Our target is a Kribbella protein containing a resolvase/invertase-type recombinase catalytic domain. The site is formed mainly by two helices and their neighbouring loops, and our binder is an antibody Fv.

Here is the target: MNPADDLDEELFDDVTRPLLVGYIRRGLLSTEDEIAELETDMAVFARLEGYSMGYTYVEYSERTSAALEALVASIGNQENVAVVIPSPLHFLSTAGPLNLRQAFEQATGARVHLLAL

And here is the starting design: VH: EVQLQQSGAELVKPGASVKLSCKASGYTLSASRIYWVKQRPGQGPEWIGEIKVGTGNAKFNEKFKSKATLTVDKSSSTAYIQLSSLTSEDSAVYYCSSLVIDFSEDGLSSYWGQGTTLTVSS VL: DVVMTQTPKFLLVSAGDRVTITCKASQSVNNNLAWYQQKPGQSPKLLIYYASNRKTGVPDRFTGSGYGTDFTFTISAVQAEDLAVYFCQQDNGNSITFGGGTKLEIK

Folding the sequences together gives this model.
């Protein structure tokens, strides 16, 4: 009789949905338009996985990690935050072959998700 | 680079409480977690818990949940551990430590304070 | 909690000897295993992380291997300056646990 009363309670709970932030290395993409496509995919991922989609950090420099450092600083000020990247290649170390995804999760406590592309 | 400076040695009586400090310096500490380790002579270290500096939220080893309280003063970048209802089994060296992302070669760097000796004696 | 069983508890060796230390986890920790050196009166120093990755500046004689539950730390040719306690540490994201330690003494 009251279908509107079937609203998802987690949408109206006192608990805020966990934040999802994106990270993209521009140099791994062929075109700038792919950023918008990935941001759309990240927003869909966030909705499906129960996150609130936040900012997407884009690393334009191939020589520095300034956007990644900004992401780390942002996480330090928030609880229940996770990260999404398009593939493991976006978290490759610029100094060597180490997989920064594992180091990132261990140091920050934030889960790193991969898009299923 | 990151440095962790701990407070000086403490001598306290059984049943008292004590608060130990760990002052952090360096660029990455607002993004880091500080964890605390107990080490008694001749024994392996024990993880007590950790605290996220930017939020003040703590997580504990179950063994220490009723013994330890973790807090942080973000403005001074200082983490604290308070140990309550002290007994001689609480006599140990207490370390603070942080695991930080190293964007250079290794991906991780581990920083440790110099340790604080706590002696609980009647 | 993951229990880390470290053996042996002590070693007395000669300079140039090969040293092997083992840590066994009560459940899989994948490669989330580190090795620390603690010289007398000092704080622990990270030597190896992710089971086999040597920290920058750590000499080549220190190596680690393993995955899952069985981990090995080796000093290929011990030097006098290697006198220390060595211990493993796991971090499975839920808790941190340490091995009991191995005291290395050199004749």
């Amino acid at each position: 009789m009251n279908p509107a009363d079937d609203l998802d309670e987690e949408l109206f709970d006192d608990v805020t949905r966990p934040l999802l932030v994106g990270y993209i290395r521009r140099g791994l993409l062929s075109t700038e338009d792919e950023i918008a496509e990935l941001e759309t995919d990240m927003a869909v991922f966030a909705r499906l996985e129960g996150y609130s989609m936040g900012y997407t950090y884009v690393e334009y420099s191939e020589r520095t990690s300034a956007a990644l450092e900004a992401l780390v600083a942002s996480i330090g000020n928030q609880e229940n935050v996770a990260v999404v990247i398009p593939s493991p290649l976006h978290f490759l170390s610029t100094a060597g072959p180490l997989n920064l995804r594992q180091a990132f999760e261990q140091a920050t406590g934030a889960r790193v998700h991969l898009l299923a592309l | 680079e990151v440095q962790l400076q701990q407070s000086g040695a403490e001598l306290v009586k059984p049943g008292a409480s004590v608060k130990l400090s760990c002052k952090a310096s360096g660029y990455t500490l607002s993004a880091s977690r500080i964890y605390w380790v107990k080490q008694r002579p001749g024994q392996g270290p024990e993880w007590i818990g950790e605290i996220k500096v930017g939020t003040g939220n703590a997580k504990f080893n179950e063994k220490f949940k009723s013994k330890a309280t973790l807090t942080v003063d973000k403005s001074s970048s200082t983490a604290y551990i308070q140990l309550s209802s002290l007994t001689s089994e609480d006599s140990a060296v207490y370390y603070c430590s942080s695991l930080v992302i190293d964007f250079s070669e290794d991906g991780l760097s581990s920083y440790w304070g110099q340790g604080t000796t706590l002696t609980v004696s009647s | 909690d993951v229990v880390m069983t470290q053996t042996p508890k002590f070693l007395l060796v000669s300079a140039g000897d090969r040293v092997t230390i083992t840590c066994k986890a009560s459940q899989s920790v994948n490669n989330n295993l580190a090795w620390y050196q603690q010289k007398p009166g000092q704080s622990p120093k990270l030597l190896i992380y992710y089971a086999s990755n040597r920290k920058t500046g750590v000499p080549d004689r220190f190596t680690g291997s393993g995955y899952g539950t069985d981990f090995t730390f080796t000093i290929s040719a011990v030097q006098a300056e290697d006198l220390a306690v060595y211990f493993c540490q796991q971090d499975n994201g839920n808790s941190i646990t340490f091995g009991g330690g191995t005291k290395l003494e050199i004749k």

Every structure and outcome that follows is computed, with no assay behind it. Binder residues carry H: or L: for the heavy or light chain, target residues have no prefix, and numbering runs sequentially along each chain. Each step modifies the template, meaning the best design so far.

We begin with H:S30D/H:I101S. H:S30 grazes G76, while H:I101, in CDR-H3, rests against V72, F104 and A107. When we examine predicted binding, the result is a loss relative to the template. The variant cannot be placed reliably. Putting serine against a hydrophobic patch may be costly, but the substitutions came together.

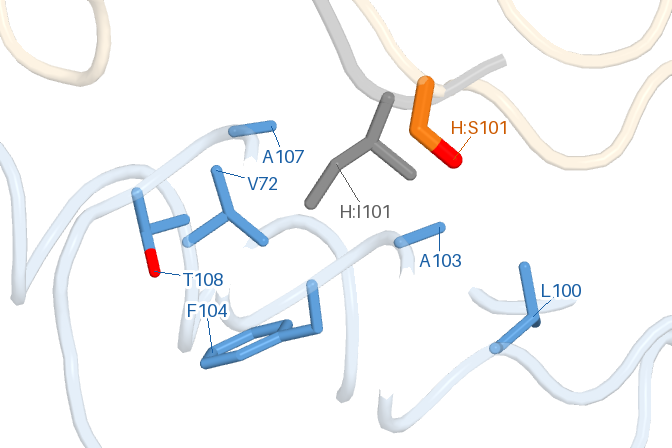
H:I101S is laid onto the earlier pose near V72, F104 and A107, with the old side chain gray, the new one orange and target residues blue. Only one of the repeated predictions is pictured each time, with dashes for its possible hydrogen bonds; only those that persist from model to model count as bonds in the text.

Next is H:S32Y, at a CDR-H1 serine with no steady target contact. The computed binding call is improved, and this becomes the template. The tyrosine lies against V72, A107 and T108, so its ring probably bridges the helices where serine could not reach.

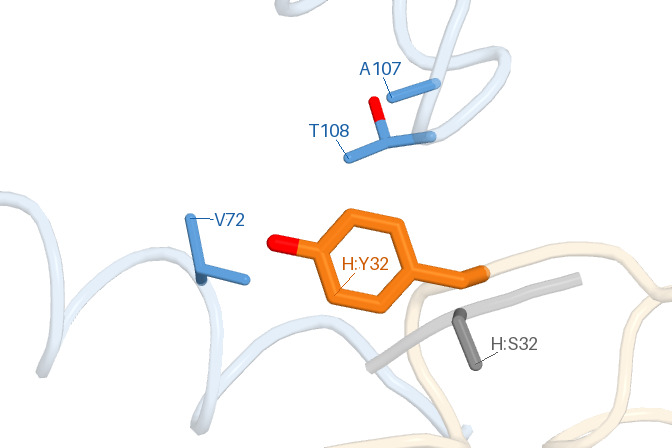
H:S32Y is shown with V72, A107 and T108.

On either side of it, we try H:A31S/H:R33F. The alanine touches V72, and the arginine now only brushes Q106 through G109. The prediction classes the pair as affinity-enhancing, so we carry both forward. Serine keeps the V72 contact and hydrogen-bonds to its backbone, while phenylalanine covers A107, T108 and G109. These small residues plausibly suit a flat ring, though either substitution could supply the gain.

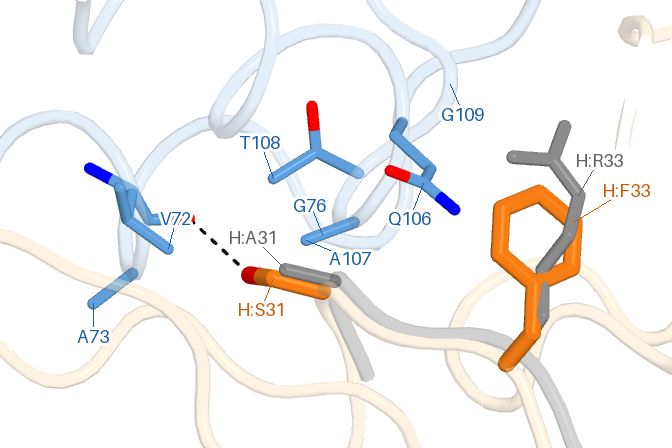
H:A31S/H:R33F is shown with V72, A107, T108 and G109.

Now take H:L99Q, at a CDR-H3 leucine that leans on Q106. Modelled binding shows a loss against the template. The antibody adopts a different pose, with the glutamine hydrogen-bonded to T64, suggesting that the nonpolar leucine helps hold the original arrangement.

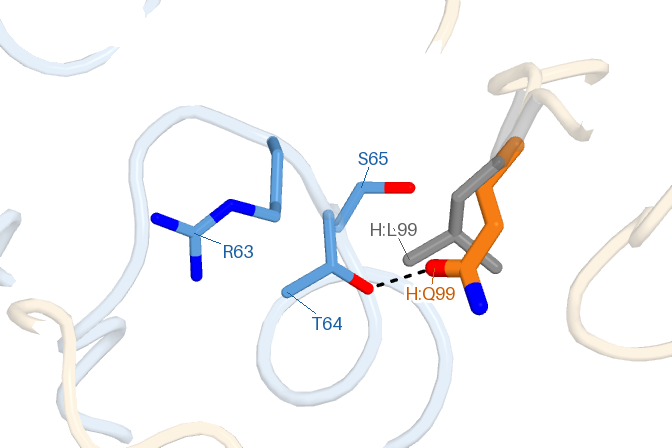
H:L99Q is shown near R63, T64 and S65, with the old binder laid onto the new pose.

With H:S31E/H:F33Q, we replace the serine bonded to V72 and the ring over A107 through G109. The call is greatly weakened predicted binding. No dependable pose emerges, so we can only suspect the lost ring, the added charge beside V72, or both.

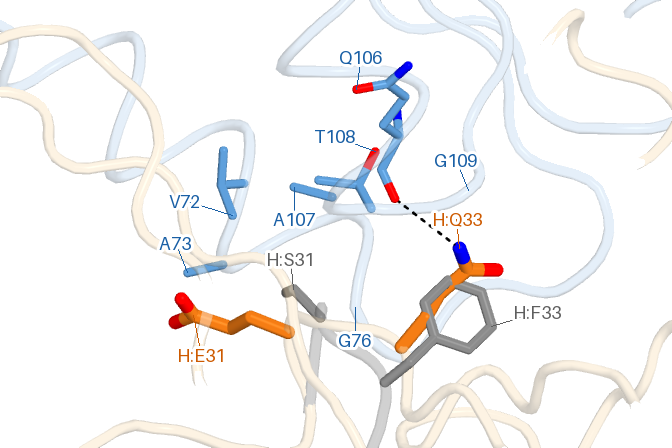
H:S31E/H:F33Q appears with V72, A107, T108 and G109.

On the light chain, L:N31F/L:Y49N changes a CDR-L1 asparagine hydrogen-bonded to Q102 and a framework tyrosine touching L98. This mutant is predicted to be strongly affinity-reducing. Neither new residue holds a contact, and H:D106 loses hydrogen bonds to S93 and T94. Phenylalanine cannot replace the amide's bond, and asparagine offers leucine little nonpolar surface, so both may contribute.

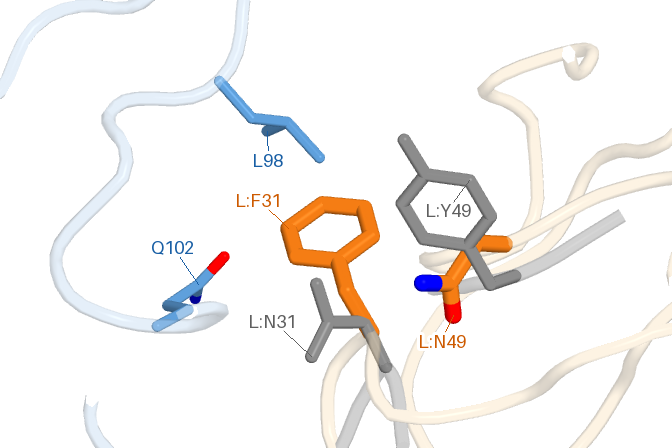
L:N31F/L:Y49N is shown with L98 and Q102.

Consider H:G54P/H:E105L. The CDR-H2 glycine skims G76 and N77, and the CDR-H3 glutamate skims S93 and A95. Looking at computed binding, we find a large loss. There is no trustworthy pose to explain it, although proline could distort its loop.

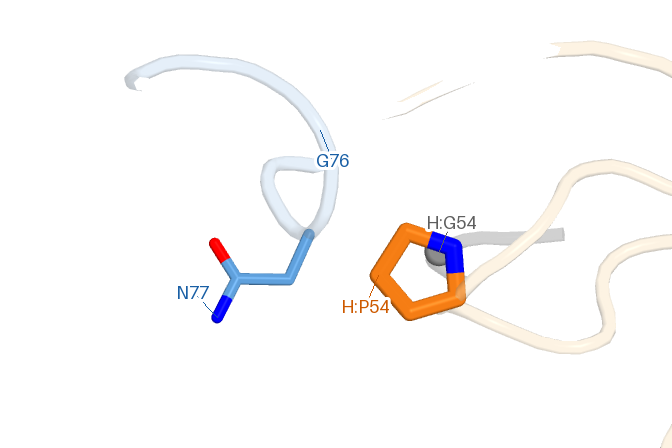
H:G54P is laid onto the earlier pose beside G76 and N77.

At that same glycine, near G76 and N77, we try H:G54A alone. The predicted binding call is essentially unchanged, and we keep the template. Alanine settles against G76, so there seems to be room for a methyl group but little reward.

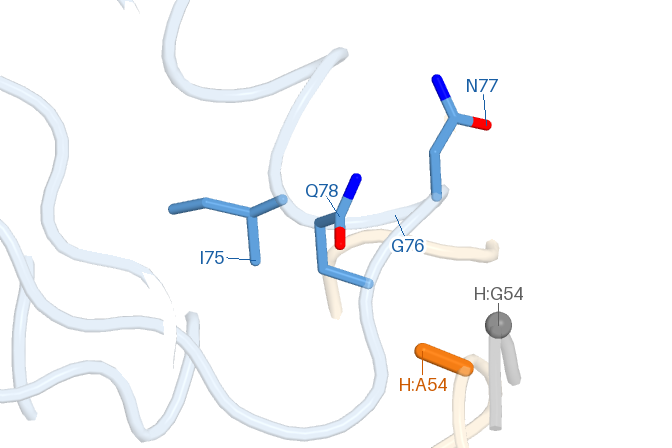
H:G54A is shown with I75 through Q78.

The next step, H:F33A/H:I101V, changes the ring on A107 through G109 and the isoleucine on F104 and A107. Its computed classification is affinity-reducing. Alanine makes no steady contact, and valine retains only F104. Smaller side chains probably fill this surface less well, though we cannot divide the blame.

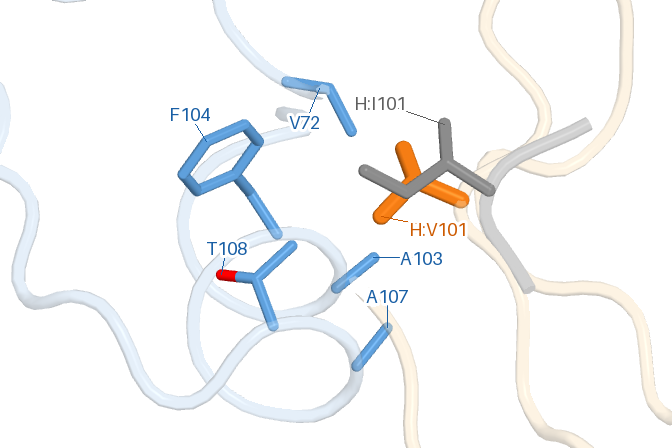
H:I101V appears with V72, F104 and A107.

Then comes H:I101G by itself, again at the residue touching F104 and A107. Predicted binding comes out below the template's. The pose changes, leaving glycine in faint contact with S65 and E69. With the substitution isolated, we can infer that isoleucine helps anchor the loop.

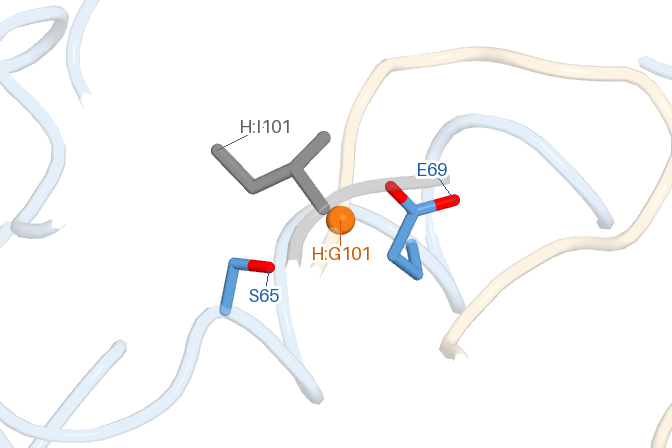
H:I101G is shown near S65 and E69, with the old binder laid onto the new pose.

Now for H:L29F/H:D106Y. The CDR-H1 leucine has no steady contact, while the CDR-H3 aspartate hydrogen-bonds along S93, T94 and A95. Modelled binding is called improved, giving us a new template. H:F29 still makes no lasting contact, but H:Y106 nestles against F91, L92, S93 and L100. Covering this largely hydrophobic patch may outweigh the lost hydrogen bonds, although H:F29 could help indirectly.

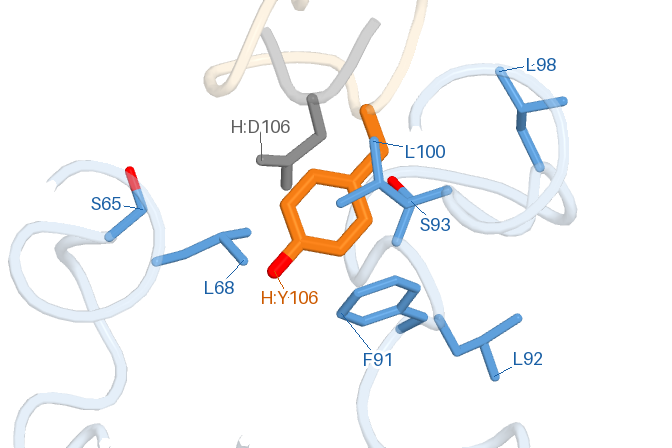
H:D106Y is shown with F91, L92, S93 and L100.

In CDR-L2, L:S52T changes a serine with no stable target contact. The prediction puts it down as affinity-neutral, and the template stays. Threonine does not engage the target either, which probably explains the tie.

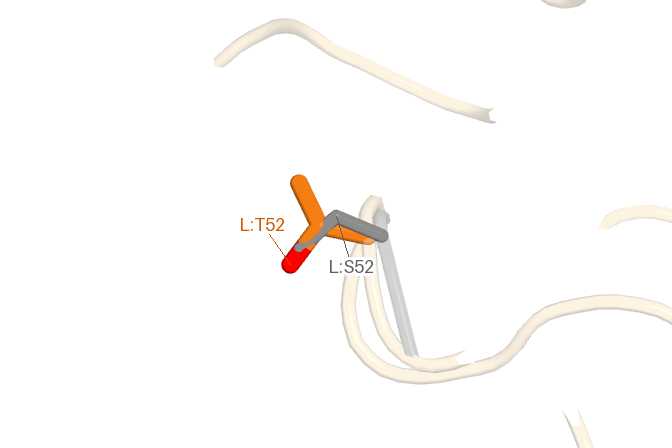
L:S52T is shown with no target residue close enough to draw.

With H:Y32P/H:Y106D, we replace the tyrosine on V72 and A107 and the one on F91, L92, S93 and L100. For predicted binding, the result is a loss. Proline touches G76 and T108 instead, its neighbours lose packing, and aspartate merely grazes L98. Removing either ring could be responsible, as could proline's constraint on the backbone.

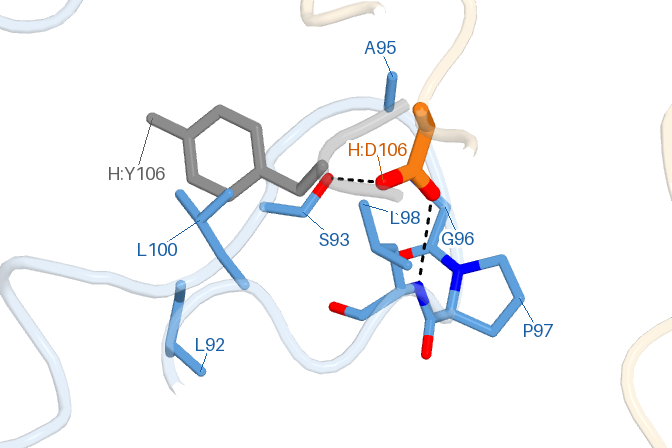
H:Y106D appears with L92, S93, L98 and L100.

H:Y106F removes just the hydroxyl from the tyrosine on the F91 patch. The computed call is about unchanged, so the template keeps tyrosine. Phenylalanine holds the same partners and adds L68, suggesting that the hydroxyl is dispensable here.

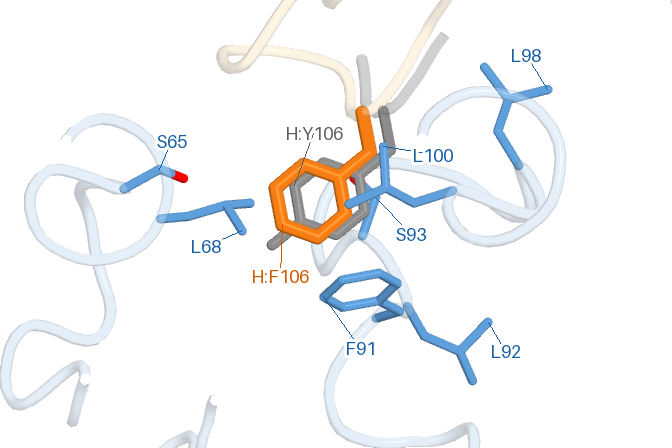
H:Y106F is shown with L68, F91, L92, S93 and L100.

Next, H:S31N/L:N53Y changes a serine resting on V72 and a CDR-L2 asparagine brushing L98. The pair is classed as affinity-neutral in the prediction, and we leave it behind. H:N31 reaches V72 and A73, and L:Y53 lies against L98. Contacts lost elsewhere, including that of H:F33 with A107, may offset these additions.

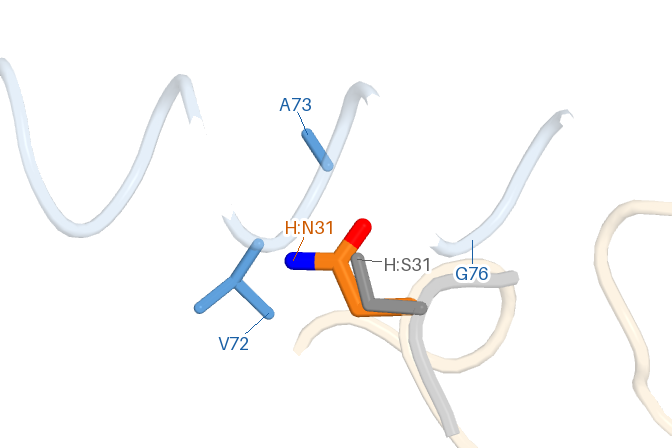
H:S31N is shown with V72, A73 and G76.

We turn to H:Y32K/H:Y35F, both in CDR-H1. H:Y32 sits on V72 and A107, and H:Y35 lightly touches Q106. Examining modelled binding, we see a large loss relative to the template. Neither replacement keeps a steady contact, and H:Y106 loses F91. A charged lysine probably suits the nonpolar surface poorly, though the missing H:Y35 hydroxyl may matter too.

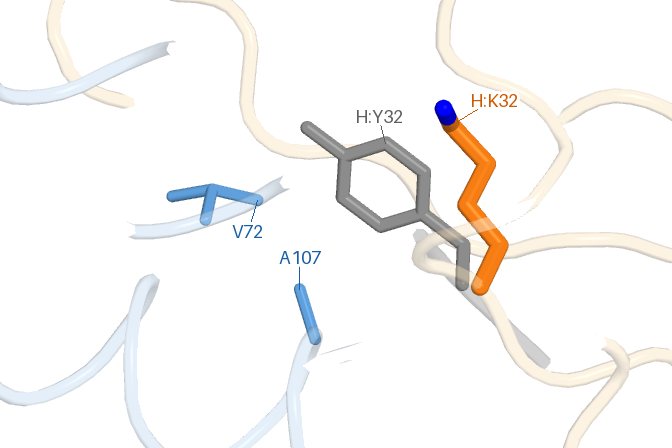
H:Y32K is shown with V72 and A107.

Our best design, then, carries H:L29F/H:A31S/H:S32Y/H:R33F/H:D106Y. It is predicted to bind far better than the start, with a confidently modelled interface.

Here is its sequence: VH: EVQLQQSGAELVKPGASVKLSCKASGYTFSSYFIYWVKQRPGQGPEWIGEIKVGTGNAKFNEKFKSKATLTVDKSSSTAYIQLSSLTSEDSAVYYCSSLVIDFSEYGLSSYWGQGTTLTVSS VL: DVVMTQTPKFLLVSAGDRVTITCKASQSVNNNLAWYQQKPGQSPKLLIYYASNRKTGVPDRFTGSGYGTDFTFTISAVQAEDLAVYFCQQDNGNSITFGGGTKLEIK

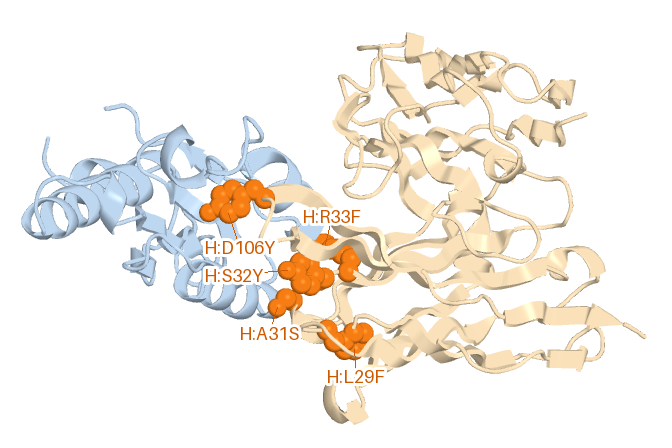
The whole complex shows the target in pale blue and the binder in pale orange, with side chains that differ from the start as orange spheres.

So what does this target want? The predictions favor aromatic and aliphatic side chains across its helices. The clearest evidence, from single substitutions, supports tyrosine at H:32 against V72 and A107, isoleucine at H:101 against F104 and A107, and leucine at H:99 against Q106. Paired substitutions also point to phenylalanine at H:33 over A107 through G109, and to a ring at H:106 beside F91 and L100, where tyrosine and phenylalanine serve about equally.

Around that core, the favored design keeps polar partners: H:K52 for the Q78 backbone, H:T55 and H:N57 for E79, L:N31 and L:N32 for Q102, and L:Y50 and L:D91 for Q106, though most were never varied. The predictions disfavor shrinking the core side chains or making them charged or more polar. They also counsel caution with proline in these loops, although it was never tried alone, and they show little reward for simply adding contacts at the rim.